Interviewer: Which surface does the binder cover? The target is a glutaredoxin from Solirubrobacterales, and the binder an 83-residue miniprotein.

Target: MRKVTVYSMEVCASCDQVKGMLNARAIPYEEVILTPDSPELEELSQRSGMKTLPQVFVGSVLVGGGIETIMAASSGMLADLLVD

Starting binder: NPESKSRKELDILEEIAEAIAKSEEFKKLAKDEEQYNRYVRFLKIYLYIHLPDLKEAGYTPEEIVEIMIENDLEEFKKWADSQ

Predicted structure:
Amino acid sequence: MRKVTVYSMEVCASCDQVKGMLNARAIPYEEVILTPDSPELEELSQRSGMKTLPQVFVGSVLVGGGIETIMAASSGMLADLLVD
Amino acid sequence: NPESKSRKELDILEEIAEAIAKSEEFKKLAKDEEQYNRYVRFLKIYLYIHLPDLKEAGYTPEEIVEIMIENDLEEFKKWADSQ
Repeated sequence: MRKVTVYSMEVCASCDQVKGMLNARAIPYEEVILTPDSPELEELSQRSGMKTLPQVFVGSVLVGGGIETIMAASSGMLADLLVD
Repeated sequence: NPESKSRKELDILEEIAEAIAKSEEFKKLAKDEEQYNRYVRFLKIYLYIHLPDLKEAGYTPEEIVEIMIENDLEEFKKWADSQ
């Protein structure tokens, strides 16, 4: 199963929603907590094209933020992305 | 070969999404680069949902690109904006 990475921040309702959804589906993930306005967030945003958090990746593939990840999960796309 | 059936379908979906995203018609949907990138993310999900029907009808990836650009962009924008 491909690796899931959740880039998040400490106070973030949509981050919590995504993590809750992943937990409910028993999908393991690595969390990377970022600070707003940090160089690390800027670097992530340049490679992803997103300026907001959360940002969810399956391997090197960006799924999106909270809304996109939940829609990918409910449509079955997330499950297909996870297959090696 | 070790490549799954789902992986090949996702690769084809990515190629279709890339072709649509590069079109002038798709670029015109967005007011700025941030909205464009957001629409590209939504486009991949939209295609995942709708691609099975187009493949059942027998369309090639190239034909699917043309159909989406010519007929479906306004519906896509409406759907994406409602999310």

Designer: It covers a largely nonpolar patch: the target's helical Ile67, Met71, Met77 and Leu81, strand residue Leu62 and loop residue Met50, with acidic Glu68 and Asp80 alongside. The binder's third helix supplies most contacts, helped by its first and fourth. All structures and effects here come from computer predictions, not measurements.

Interviewer: Substitutions are always in the binder, their contact partners in the target, and each mutant is compared with the template, the best design so far. Evaluate Pro2 to Asn with Phe42 to Ile: better, worse or equivalent?

Designer: A worse binder, by prediction. Phe42, on the third helix, rests against the target's Ile67, Glu68 and Met71, whereas the shorter Ile only grazes the latter two. Loop position 2 has no stable contact either way, so I suspect the missing ring, though binder Ile49 settles against Ser75.

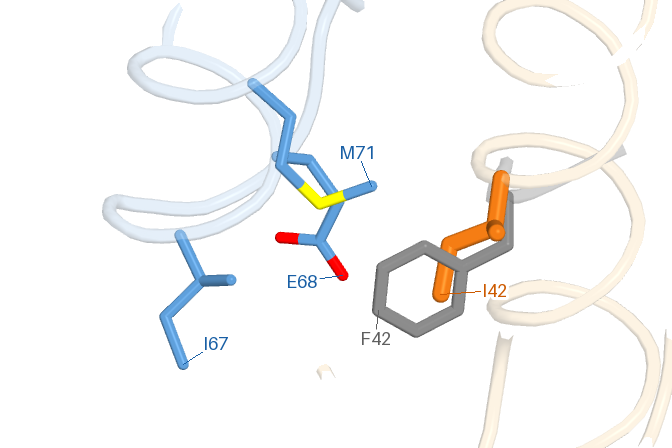
Phe42 to Ile beside target Ile67, Glu68 and Met71, with the old side chain gray, the new orange and the target blue. In every panel, a dashed line is a polar contact in that particular model; a bond that most other predictions lack is treated as absent in the text.

Interviewer: Is complex formation favoured by Arg7 to Gln with Arg41 to Lys?

Designer: Strongly disfavoured, with no reliable placement predicted. Arg7, on the first helix, hydrogen-bonds to the target's Val83 backbone. Arg41, on the third, lies against Met50 and Leu62 and forms a salt bridge with Glu68. Keeping a positive charge at 41 isn't enough for this pair.

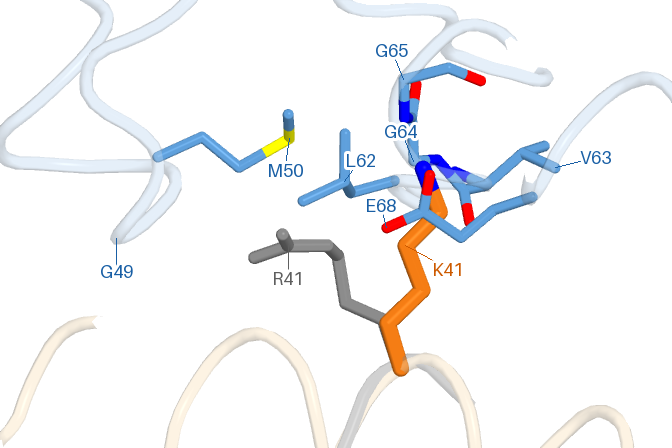
Arg41 to Lys, overlaid on the earlier pose, near target Met50, Leu62 and Glu68.

Interviewer: Is Arg7 to His with Arg41 to Tyr a gain or a loss?

Designer: A large predicted loss, and the pose is uncertain. Neither ring offers arginine's long, flexible reach, and Tyr cannot form the Glu68 salt bridge. Either substitution could be responsible.

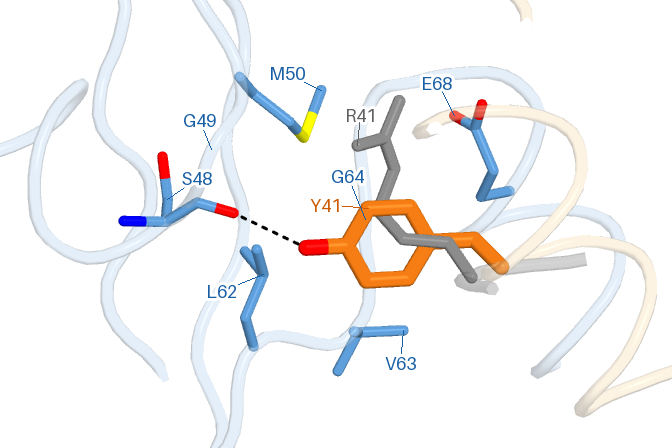
Arg41 to Tyr near target Met50, Leu62 and Glu68.

Interviewer: Is Phe42 to His with Ile49 to Phe neutral?

Designer: No, it's predicted to be very detrimental, leaving no trustworthy pose. His brings polarity to the greasy Ile67 and Met71 site, while Phe adds bulk where third-helix Ile49 just brushes Ser75. Both could hurt.

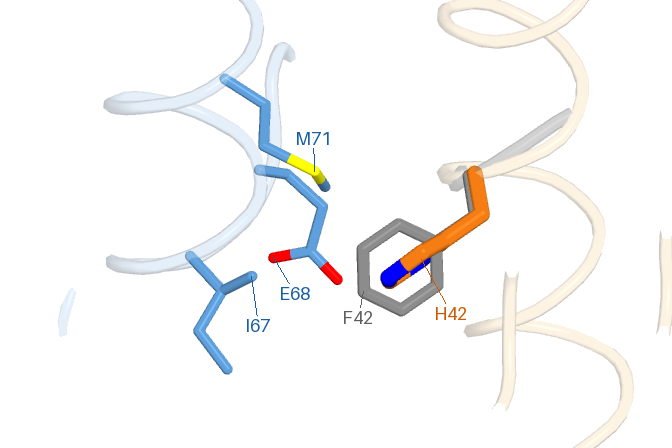
Phe42 to His beside target Ile67, Glu68 and Met71.

Interviewer: True or false: Leu10 to Ile with Ile49 to Glu costs binding.

Designer: True, and heavily, in the prediction. First-helix position 10 still meets Asp80 and Leu81, and 49 still skims Ser75, so the contacts don't explain it.

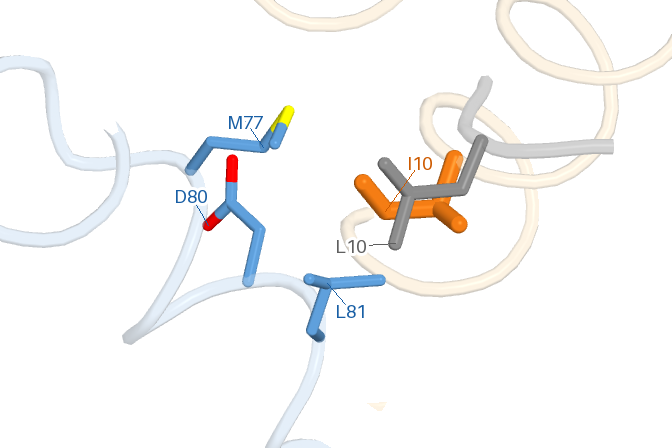
Leu10 to Ile near target Met77, Asp80 and Leu81.

Interviewer: Good or bad for binding: Glu74 to Asp?

Designer: Neither, as modelled, so the template stays. This fourth-helix position keeps its charge and has no lasting target contact. Elsewhere, binder Lys5 gains a backbone hydrogen bond to Asp80 and Ile49 leans on Ser75, while Gln83 leaves Met71.

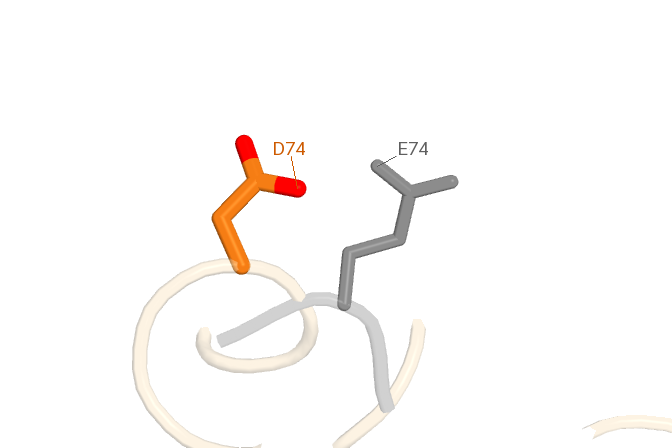
Glu74 to Asp, with the old binder overlaid on the new pose and no target residue nearby.

Interviewer: How does Pro2 to Asn with Phe42 to Met rate?

Designer: Worse, by prediction. Position 2 again contributes no regular contact. Met keeps Glu68 and Met71 but misses Ile67, suggesting that a flexible chain covers this patch less well than a flat ring.

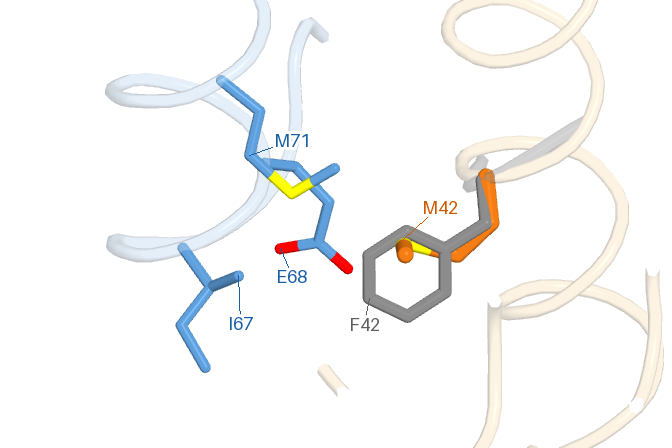
Phe42 to Met beside target Ile67, Glu68 and Met71.

Interviewer: Do Asn37 to Leu and Phe42 to Ala favour the complex?

Designer: They are predicted to disfavour it sharply, with no dependable pose. Leu cannot make third-helix Asn37's side-chain hydrogen bond to the target's Gly49 backbone, and Ala removes the ring at 42. Their separate costs are unknown.

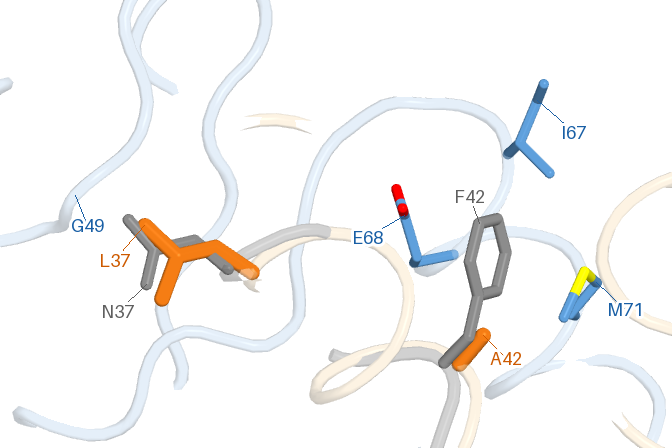
Phe42 to Ala and Asn37 to Leu near target Gly49, Ile67, Glu68 and Met71.

Interviewer: Gain or loss for Lys5 to Met?

Designer: A predicted gain, and this mutant becomes the template. Loop residue Lys5 has no persistent contact, whereas Met5 hydrogen-bonds to Asp80 through its backbone, and binder Asn37 now nestles against Gly49. Met may help position the loop, but the same bond appears with Glu74 to Asp without benefit, so the explanation is incomplete.

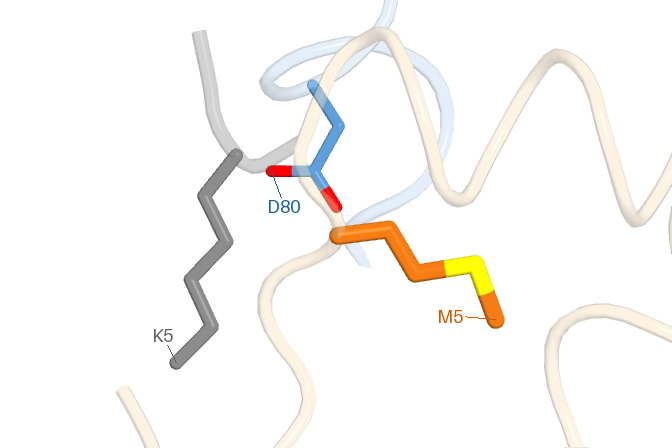
Lys5 to Met near target Asp80, with the old binder overlaid on the new pose.

Interviewer: Is Ser4 to His with Arg41 to Val a neutral change?

Designer: No, it's highly detrimental in the model. Loop residue His4 hydrogen-bonds to Asp80, which Ser hardly reaches. But Val41 only touches Glu68, losing the salt bridge, Met50 and Leu62, and binder Phe42 slips off Ile67. Those losses probably outweigh the new bond.

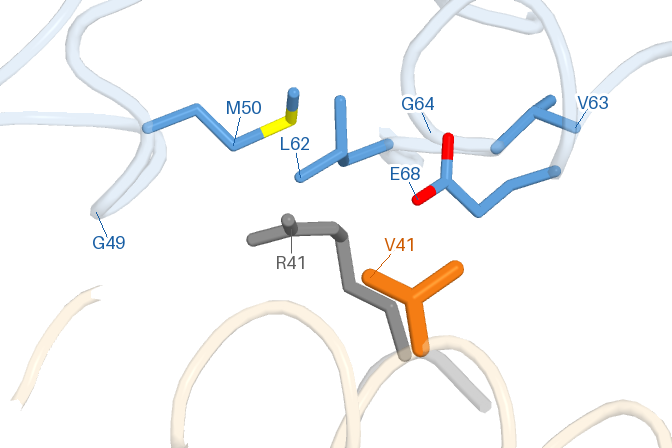
Arg41 to Val near target Met50, Leu62 and Glu68.

Interviewer: True or false: Phe42 to Met with Tyr48 to Leu weakens binding.

Designer: True, severely, by prediction, and no pose is convincing. Third-helix Tyr48 lies across Ser75, Gly76, Met77 and Asp80, hydrogen-bonding to Asp80 and the Gly76 backbone. Leu has neither ring nor hydroxyl, which plausibly compounds the loss of Phe42's ring.

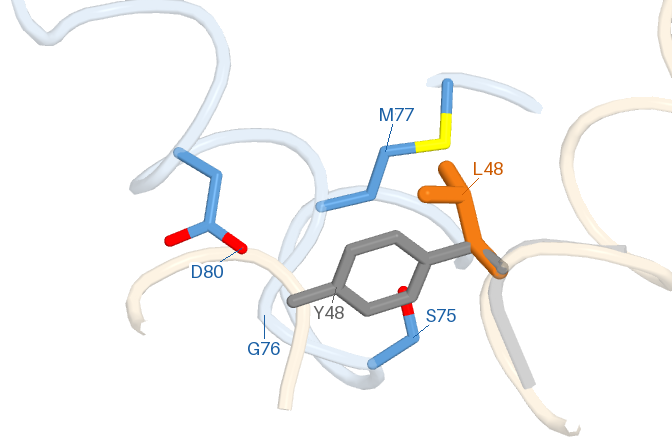
Tyr48 to Leu, overlaid on the earlier pose, near target Ser75, Gly76, Met77 and Asp80.

Interviewer: Good or bad: Glu14 to Phe with Glu34 to Asp?

Designer: Good, by prediction, and both enter the template. First-helix Glu14 has no steady partner, but Phe reaches the hydrophobic Val61, Met77 and Leu81. On the third helix, Glu34 scarcely meets Lys51, while the shorter Asp sits against it in a salt bridge. Either or both may account for the gain.

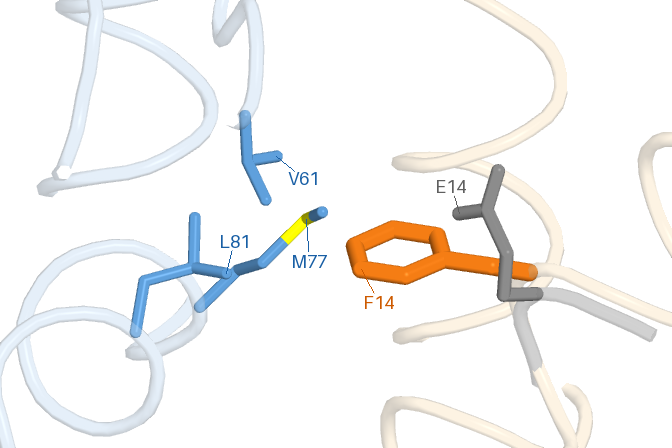
Glu14 to Phe beside target Val61, Met77 and Leu81.

Interviewer: Evaluate Arg7 to Tyr with Arg41 to Met.

Designer: A far worse binder, as computed. Tyr7 stays against the target's Arg2 and removes a like-charge pairing, but loses the Val83 hydrogen bond. Met41 touches Met50, Gly64 and Glu68 without Leu62 or the salt bridge. Binder Asp34 and Asn37 also loosen against Lys51 and Gly49.

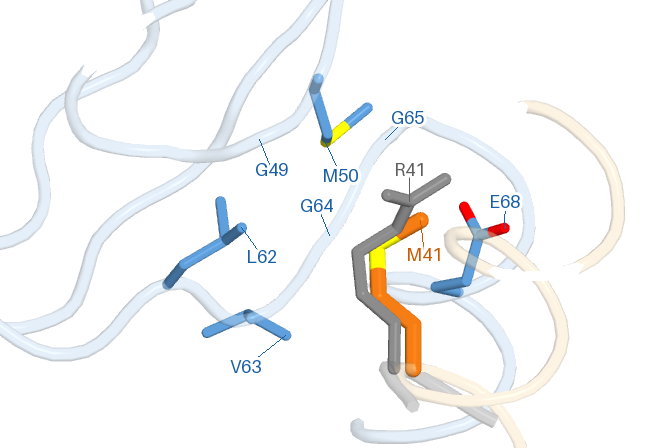
Arg41 to Met near target Met50, Leu62, Gly64 and Glu68.

Interviewer: Is the complex favoured by Glu3 to His with Arg38 to Ser?

Designer: Favoured, the prediction says, and both join the template. Loop position 3 has no stable contact before or after. Third-helix Arg38 only brushes Ile67 and Glu68, and Ser gives that up. The contacts leave this gain unexplained.

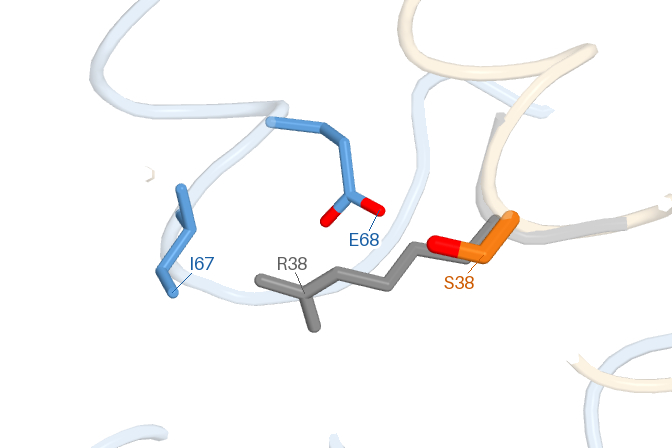
Arg38 to Ser near target Ile67 and Glu68.

Interviewer: Gain or loss for Leu10 to Ile with Arg41 to Tyr?

Designer: A large computed loss. Ile10 keeps its partners. Tyr41 spreads over Leu62, Val63, Gly64 and Glu68, but forfeits Met50 and the salt bridge. Binder Ser38 gains a hydrogen bond to Glu68 and Ile45 reaches Ala72, yet Phe14 leaves Met77 and Leu81, and Asp34 eases off Lys51. The new contacts apparently cannot compensate.

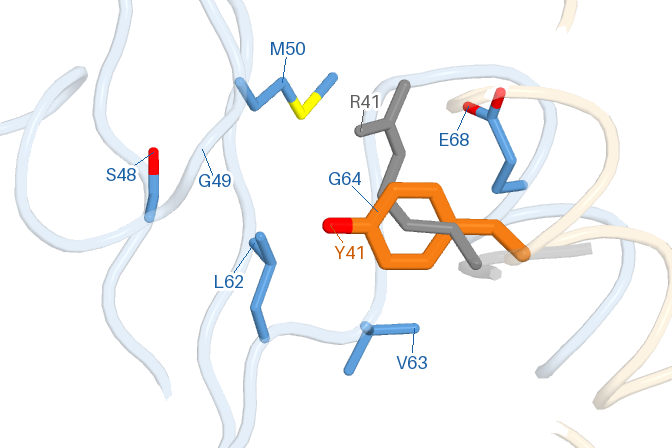
Arg41 to Tyr near target Met50, Leu62, Val63, Gly64 and Glu68.

Interviewer: Is Lys44 to Met with Gln83 to Lys neutral?

Designer: No, it's predicted to be very harmful. Third-helix position 44 still grazes Leu62 and Met77, and the binder's terminal residue still rests on Met71. Met77 trades binder Phe14 for Ile45, but that hardly explains so large a drop.

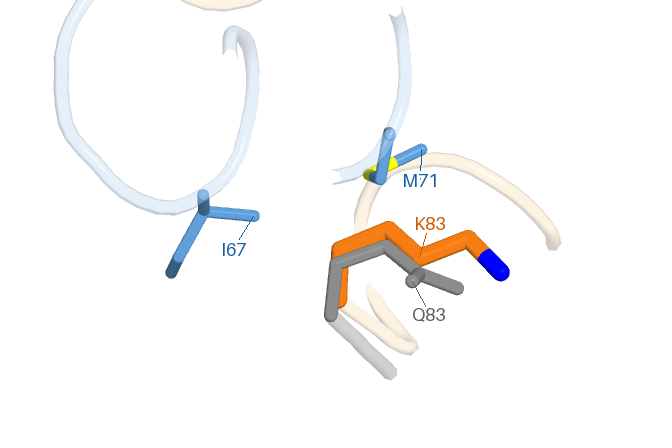
Gln83 to Lys near target Ile67 and Met71.

Interviewer: True or false: Phe14 to Tyr with Lys44 to Pro costs binding.

Designer: False; predicted binding is about the same, and the template stays. Tyr keeps a ring on Val61 and Met77, though it loses Leu81. Pro44 skims only Met77. Proline usually strains a helix, so this tolerance deserves caution.

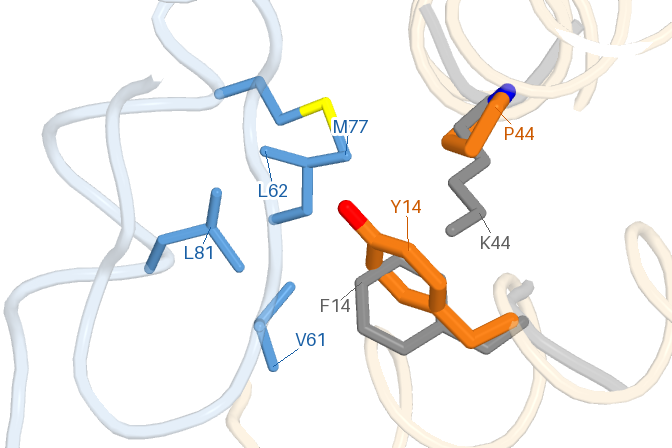
Phe14 to Tyr and Lys44 to Pro near target Val61, Leu62, Met77 and Leu81.

Interviewer: Good or bad: Arg41 to Ile?

Designer: Bad, by prediction. Ile keeps Met50, Leu62 and Glu68 and adds Gly64, but has no charge for the salt bridge. As this substitution stands alone, it suggests that hydrophobic packing cannot fully replace arginine here.

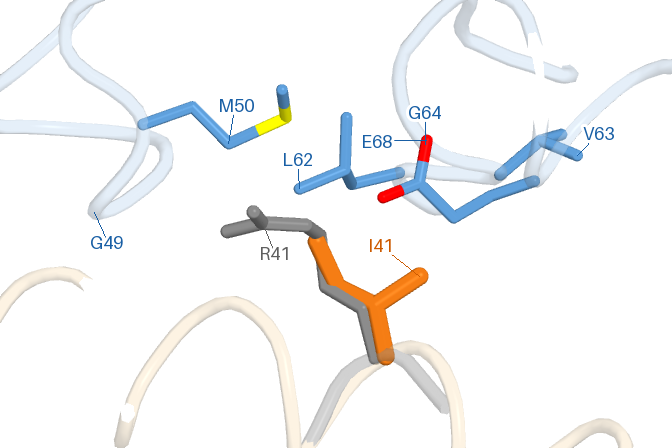
Arg41 to Ile near target Met50, Leu62, Gly64 and Glu68.

Interviewer: Better, worse or equivalent: Leu10 to Ile with Tyr48 to Phe?

Designer: Far worse, in the model. Phe48 keeps Tyr's packing but, lacking the hydroxyl, loses the hydrogen bonds to Gly76 and Asp80. Ile10 keeps its partners while binder Phe14 loses Leu81. The hydroxyl is a likely cause, but every mutant containing Ile10 fares badly, so that may contribute.

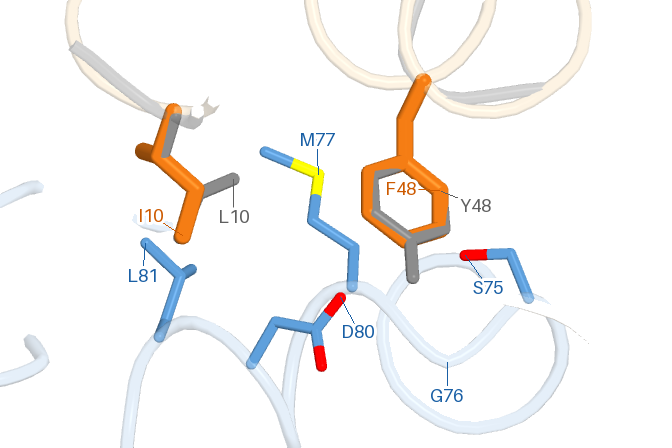
Tyr48 to Phe and Leu10 to Ile near target Ser75, Gly76, Met77, Asp80 and Leu81.

Interviewer: Which design is best overall?

Designer: The template carrying Glu3 to His, Lys5 to Met, Glu14 to Phe, Glu34 to Asp and Arg38 to Ser. It is predicted to bind far better than the start, with a confidently modelled interface.

Final binder: NPHSMSRKELDILFEIAEAIAKSEEFKKLAKDEDQYNSYVRFLKIYLYIHLPDLKEAGYTPEEIVEIMIENDLEEFKKWADSQ

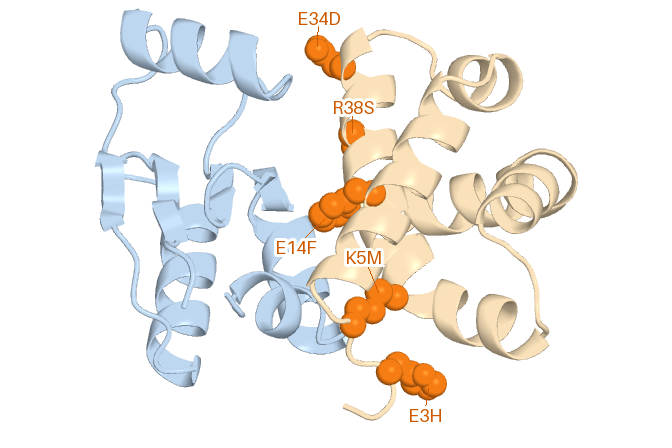
The final complex, target pale blue and binder pale orange, with changed side chains as orange spheres.

Interviewer: What does this target want from a binder?

Designer: The predictions favour a third helix that combines packing with well-placed polar groups. Arg41 spans the target's Met50 and Leu62 while pairing with Glu68, Phe42 covers Ile67 and Met71, and Tyr48 hydrogen-bonds to Gly76 and Asp80. Binder Ile45 and Trp79 add nonpolar cover over Met71, though neither is varied.

Around that core, they favour an aromatic ring at binder position 14 for Val61 and Met77, Asp34 opposite Lys51, Asn37 at the Gly49 backbone, and Met5, Arg7 and Leu10 along the target's C-terminal end.

They argue against replacing Arg41, shrinking Phe42 or making it polar, removing Tyr48's hydroxyl, and putting Ile at 10. Only the benefit of Met5 and the cost of Ile41 are isolated; the other preferences are inferred from contacts and paired substitutions.